# Tuning a minibinder against a DNA ligase BRCT domain

The target is the BRCT domain of DNA ligase from Buchnera aphidicola subsp. Baizongia pistaciae.

Target sequence: DNNNTLFRKKIVFSGSFSNFSRSKIIELSKKLGIIVVSSVSKSVDYIIIGKKPGRKLIKAKKFSIPGIYEKEFLNIINVYL

Starting binder: NPDSVDKLLDRLEDFFNQYVYGLESKNYSADEIEYMFFELISDLKRKFRNLPSYTRKERIEFIRAIREGERIIEEYKRSQ

This is the structural model for those sequences.
């Protein structure tokens, strides 16, 4: 579904997620037209924050990259538990 | 896309968040995760040796992260 608010946005994941494996949520995001990257750079639009976030969150804050927590992210991509 | 110490450290952190702290840990035995960890470490060390430059702080940070990762894997196996 390409009509989510993150369509064609660049995101990076930080931490672990309670509701989906990391590989599964990355796969789903890509199918929805979201650009998933593995490292933080100035071009990243959002950082998706799970539990135990670490180095990537610190770096994202330096670039003023807005964060989205797991529950909000799942709502945005229409994944209901 | 050139490697850096920062990117190598991100890969190590991603490994733990995926295979130790995340739901994917349920898909593998502790021995399999240990094997995957040492394969990752071998690649990270090779890439670290081939970096064109890095600071003394970055080198120390990398070495410490590897040692901490080894400790985490040992503890994880013990807890299983």
């Amino acid at each position: 579904d390409n009509n989510n608010t993150l369509f064609r946005k660049k995101i990076v994941f930080s931490g672990s997620f309670s509701n989906f494996s990391r590989s599964k949520i990355i796969e789903l995001s890509k199918k929805l037209g979201i650009i998933v990257v593995s490292s933080v750079s100035k071009s990243v639009d959002y950082i998706i924050i799970g539990k135990k976030p670490g180095r990537k969150l610190i770096k994202a804050k330096k670039f003023s990259i807005p964060g989205i927590y797991e529950k909000e992210f799942l709502n945005i991509i229409n994944v209901y538990l | 896309n050139p490697d850096s110490v920062d990117k190598l450290l991100d890969r190590l952190e991603d490994f733990f968040n995926q295979y130790v702290y995340g739901l994917e840990s349920k898909n593998y035995s502790a021995d399999e995760i240990e094997y995957m960890f040492f394969e990752l470490i071998s690649d990270l060390k090779r890439k670290f040796r081939n970096l064109p430059s890095y600071t003394r702080k970055e080198r120390i940070e990398f070495i410490r992260a590897i040692r901490e990762g080894e400790r985490i894997i040992e503890e994880y196996k013990r807890s299983q």

All structures and binding effects here are computed, so experiments might show something different.

## Mutant 1

What happens when the binder changes D to E at position 6, L to S at 9, N to L at 17 and E to D at 61?

Prediction: Computed binding goes down sharply, and no reliable pose emerges. In the starting design, which remains the baseline, D6 and E61 form salt bridges with target R55 while L9 rests against it. Resizing both acids and removing the leucine may dismantle this cradle.

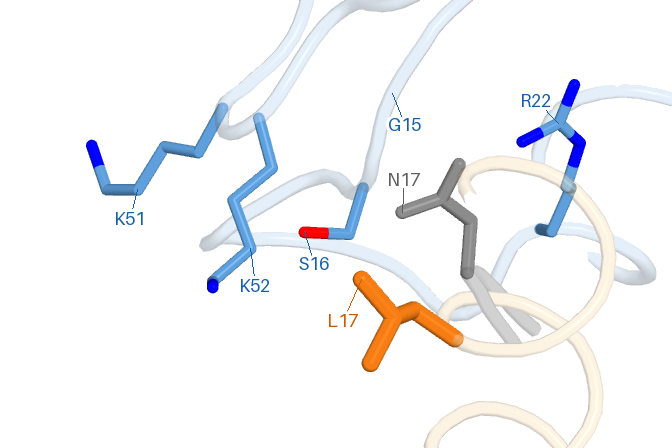
N to L at position 17, overlaid on the baseline pose, with the old side chain gray, the new orange and target residues including G15 and S16 blue. Each close-up shows one of several predicted models, with close polar atoms joined by dashes; some don't hold up in repeat predictions, and the text doesn't count them.

## Mutant 2

How does the binder respond to D to S at position 6, D to P at 10 and Y to E at 21?

Prediction: It is predicted to bind far more weakly, and its placement is uncertain. Two acids that paired with target R55 disappear, as does the ring lying against target K52. Proline may also distort the binder's first helix.

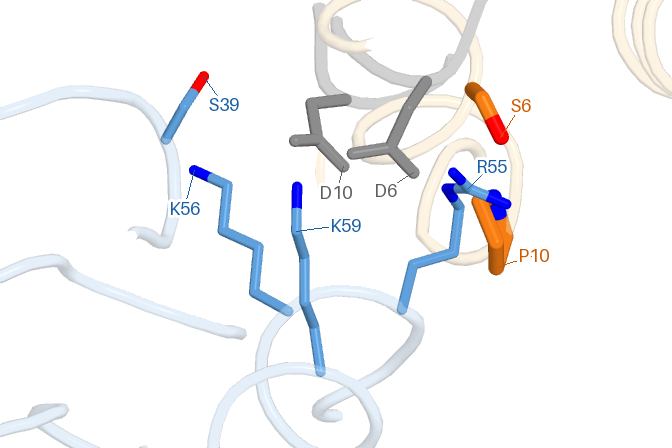
D to P at position 10 and D to S at 6, overlaid on the baseline pose near target R55, K56 and K59.

## Mutant 3

What follows from S to T at position 4, Y to R at 35 and K to A at 57?

Prediction: The modelled interface improves, making this the baseline. These positions, in a loop and the third and fourth helices, make no lasting target contact. Binder Q18 gains a hydrogen bond to target S23, so the benefit may be indirect.

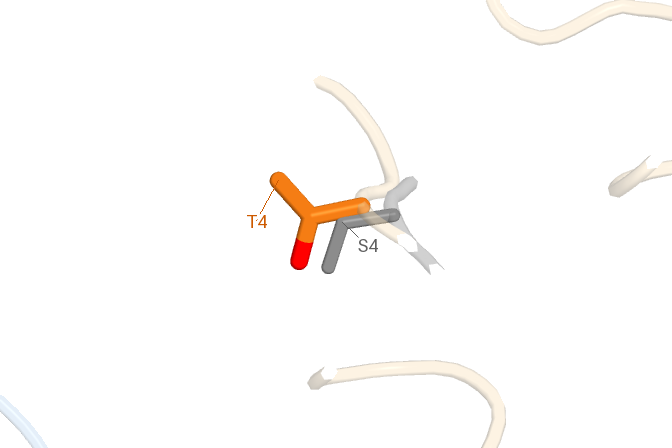
S to T at binder position 4.

## Mutant 4

What is the effect of N to W at position 17, E to D at 24 and S to G at 25?

Prediction: These mutations are expected to reduce affinity and are dropped. Binder N17 touches target G15, whereas tryptophan also reaches S14, R22, P53 and K56 and bonds to the K52 backbone. However, binder position 24 leaves target S21, and binder Q18 loses its bond to target S23. Those losses, or glycine loosening the second helix, may outweigh the added contact.

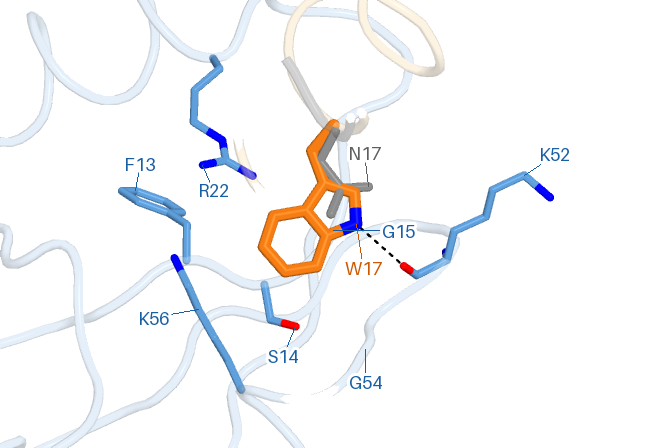
N to W at position 17, with target S14, G15, R22, K52 and K56.

## Mutant 5

How about D to E at position 6, K to Y at 7, D to W at 14 and G to H at 22?

Prediction: Computed binding falls steeply, leaving no dependable pose. Baseline D14 forms salt bridges with target R22 and K56, which a bulky, neutral tryptophan cannot do. That is a plausible cause, though the other mutations may contribute.

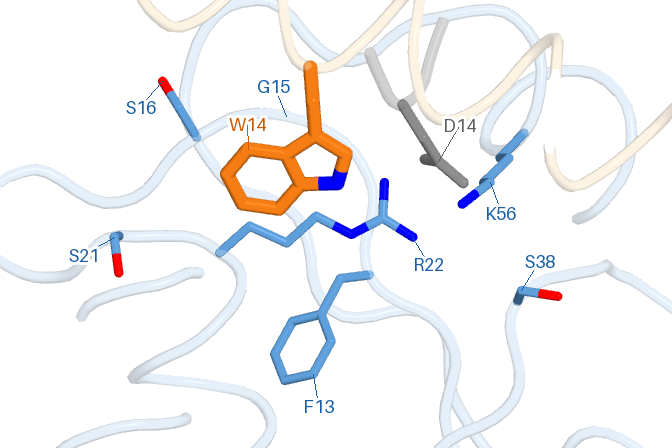
D to W at position 14, with target G15, R22 and K56.

## Mutant 6

What do L to E at position 9, E to T at 13 and E to L at 24 do?

Prediction: Much weaker binding is expected, and the new contacts are uncertain. Baseline E13 hydrogen-bonds to the target backbone at G54 and R55, probably beyond threonine's reach. Leucine's side chain cannot bond to target S23, and binder position 9 gives up its hydrophobic surface beside target R55.

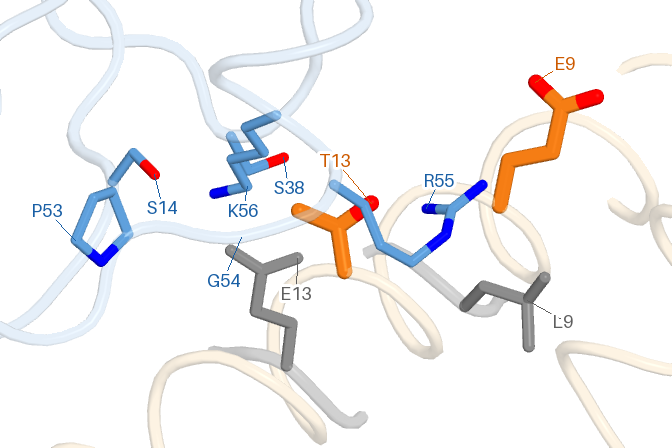
E to T at position 13 and L to E at 9, overlaid on the baseline pose near target G54 and R55.

## Mutant 7

Where do F to I at position 16, N to S at 17 and E to D at 24 lead?

Prediction: This mutant is predicted to bind more tightly and becomes the baseline. Binder I16 makes no regular contact, S17 stays against target G15, and D24 keeps its bonds to target S23, trading contact with S21 for a bond to the R22 backbone. Binder E13 gains hydrogen bonds to target S14 and the K56 backbone. The smaller serine, one helical turn away, may let it settle closer.

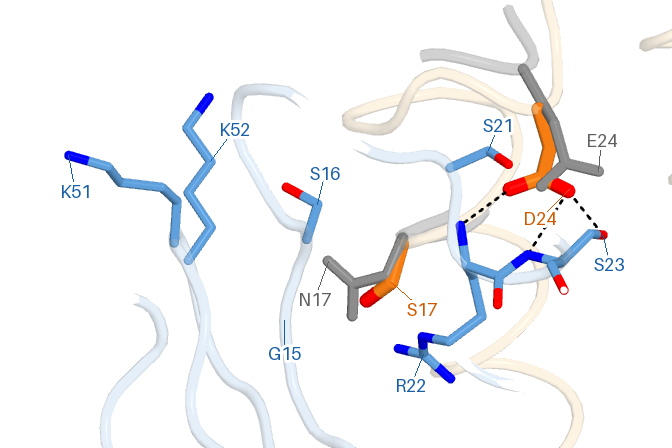
E to D at position 24 and N to S at 17, with target G15, R22 and S23.

## Mutant 8

What comes of S to T at position 29, K to E at 45 and R to E at 59?

Prediction: Computed binding goes down, so the baseline stands. None of these positions engages the target before or after, and the contacts offer no explanation.

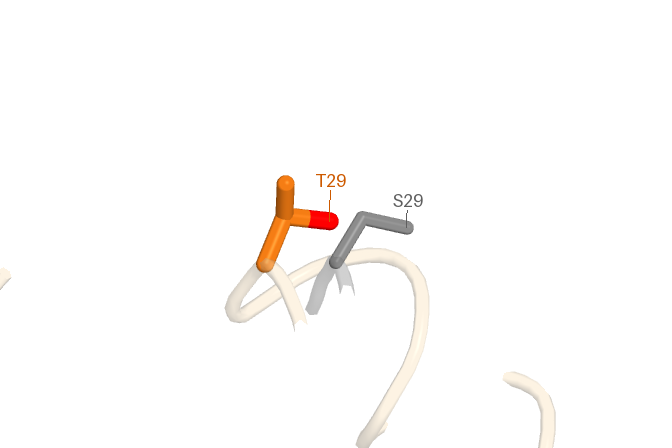
S to T at binder position 29.

## Mutant 9

How does the binder fare with E to Q at position 32, S to A at 42, I to H at 63 and I to M at 73?

Prediction: The set is expected to enhance affinity and is carried forward. All lie in the third and fourth helices, without persistent target contact. Binder D6 stops leaning on target K59, which hardly explains the gain.

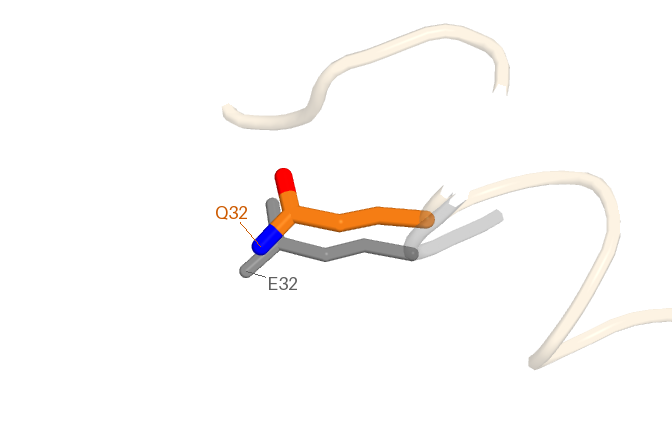
E to Q at binder position 32.

## Mutant 10

What happens with F to Y at position 48, R to A at 64 and I to K at 72?

Prediction: Computed binding is about the same, and the baseline is kept. These positions also sit outside the interface. Binder D6 regains its contact with target K59, suggesting that this contact matters little.

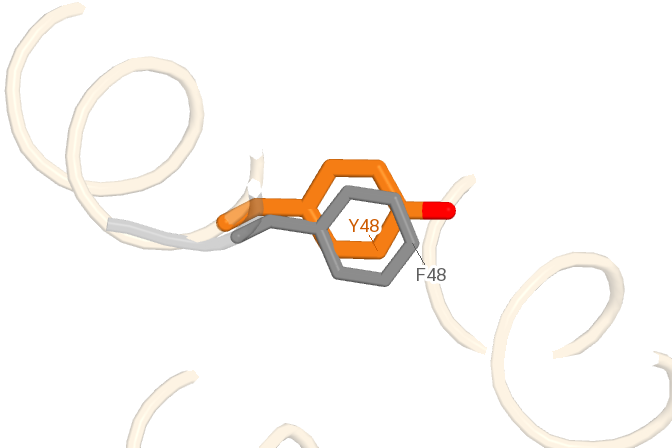
F to Y at binder position 48.

## Mutant 11

What results from E to D at position 13, Q to D at 18 and D to Y at 24?

Prediction: The modelled interface deteriorates greatly. The shorter binder D13 keeps a bond to the target R55 backbone but loses those to S14, G54 and K56. Binder D18 adds a salt bridge to target R22, and binder Y24 takes over from L23 against target S21, apparently without compensating.

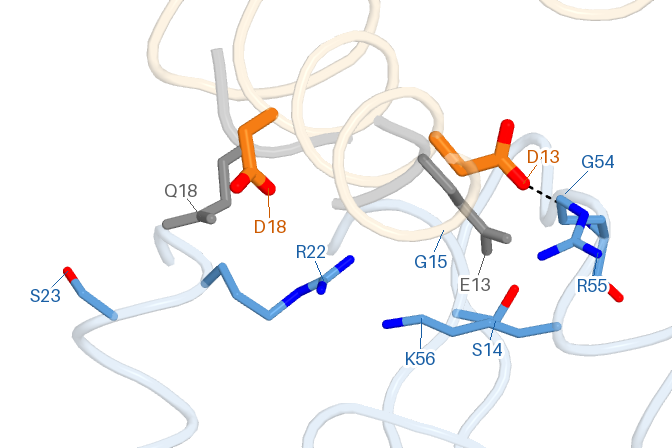
E to D at position 13 and Q to D at 18, with target S14, R22 and R55.

## Mutant 12

How do E to D at position 13, D to E at 14 and Y to H at 21 affect the binder?

Prediction: It is predicted to bind much more weakly. Binder E14 preserves the salt bridges to target R22 and K56, while binder H21 still meets target K52 and adds a backbone bond to S16. The likelier problem is binder D13, which keeps none of glutamate's hydrogen bonds. Binder D6 and D10 also lose hydrogen bonds to target R55 and S39, respectively.

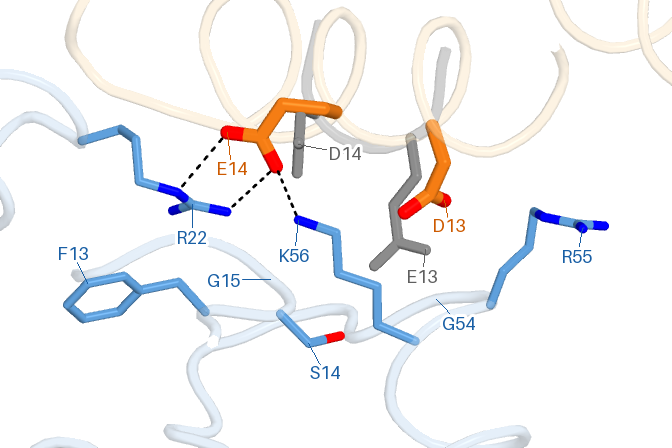
E to D at position 13 and D to E at 14, with target R22, R55 and K56.

## Mutant 13

What about S to N at position 17, L to K at 23 and A to D at 42?

Prediction: Computed binding drops a long way. Binder K23 retains leucine's contacts with target N19, F20 and S21 and adds a bond to the S18 backbone. Binder N17 still touches target G15, but binder E13 loses its bonds to target S14 and K56, consistent with asparagine hindering its approach.

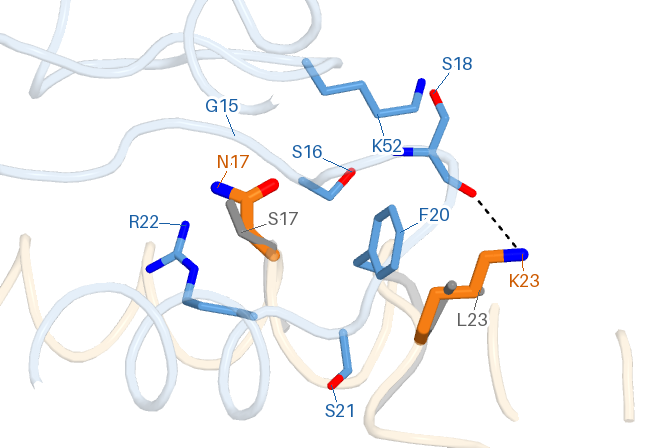
L to K at position 23 and S to N at 17, with target G15, S18 and F20.

## Mutant 14

What changes with L to E at position 9, D to Q at 14 and L to D at 23?

Prediction: The combination is expected to reduce affinity severely, and the binder cannot be placed reliably. Glutamine lacks the charge that paired with target R22 and K56. Acids may also be poor substitutes for the leucines resting on target R55 and the N19 to S21 loop.

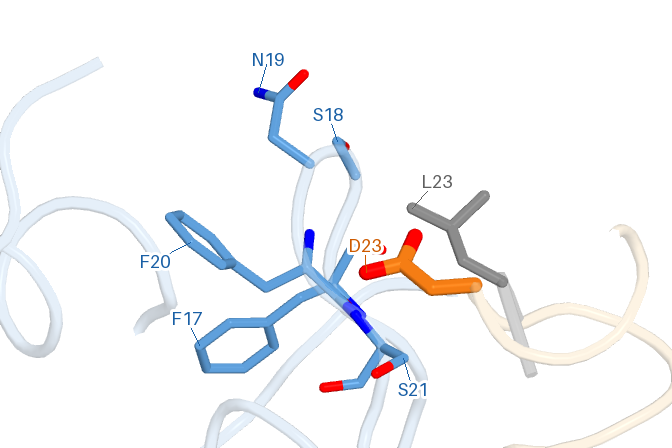
L to D at position 23, overlaid on the baseline pose near target N19, F20 and S21.

## Mutant 15

How do D to E at position 6, S to Y at 17 and D to E at 24 play out?

Prediction: Far weaker binding is predicted, without a trustworthy pose. Baseline D6, S17 and D24 meet target R55, G15 and S23, respectively. Each replacement is larger, so crowding is a possible cause.

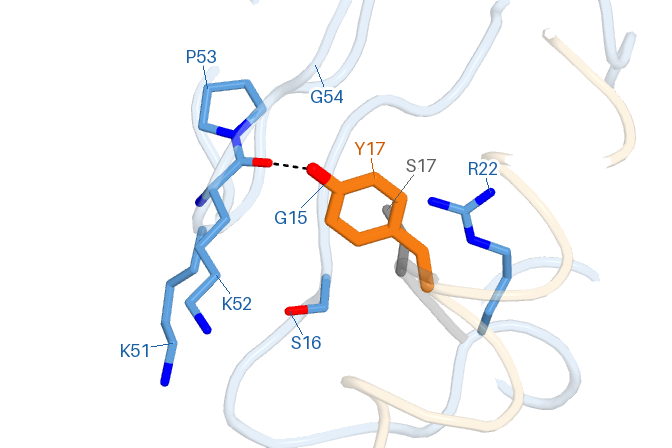
S to Y at position 17, with target G15, S16 and K52.

## Mutant 16

What do T to S at position 4, S to N at 17 and D to E at 24 bring?

Prediction: The modelled interface deteriorates markedly. Binder N17 and E24 still contact target G15 and S23, but binder E13 loses hydrogen bonds to target S14, G54 and K56. The resemblance to mutant 13 points toward asparagine, although it is never tested alone.

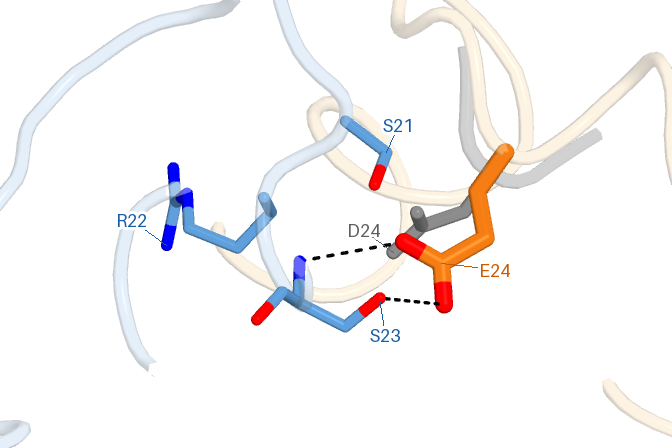
D to E at position 24, with target S21, R22 and S23.

## What this target wants

Mutant 9 is the best design, with computed binding far above the start. It includes the mutations of mutants 3 and 7.

Final binder: NPDTVDKLLDRLEDFISQYVYGLDSKNYSADQIERMFFELIADLKRKFRNLPSYTRAERIEFHRAIREGERIMEEYKRSQ

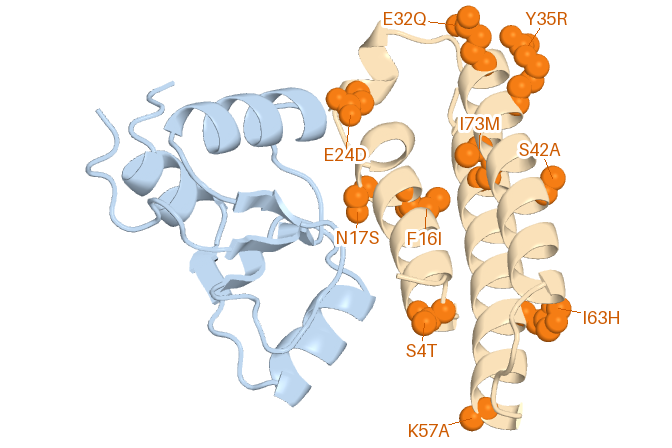
The final complex, with the target pale blue, the binder pale orange and side chains that differ from the start as orange spheres.

The predictions favor an acidic first helix facing the target's basic residues. Binder D6 and D10, joined by E61 from the fourth helix, pair with target R55, while binder D14 bridges target R22 and K56. Position 13 appears to need glutamate's length to reach target S14 and the backbone from G54 to K56, helped by a small serine at binder position 17.

Around these, the favored binder keeps leucines at 9 and 23 for packing, Q18 against target R22, Y21 against target K52 and D24 bonded to target S23.

Because mutations come in groups, individual preferences remain inferences. The predictions argue against shortening E13, enlarging S17, neutralizing the interface acids, making the contacting leucines polar or putting proline in the first helix.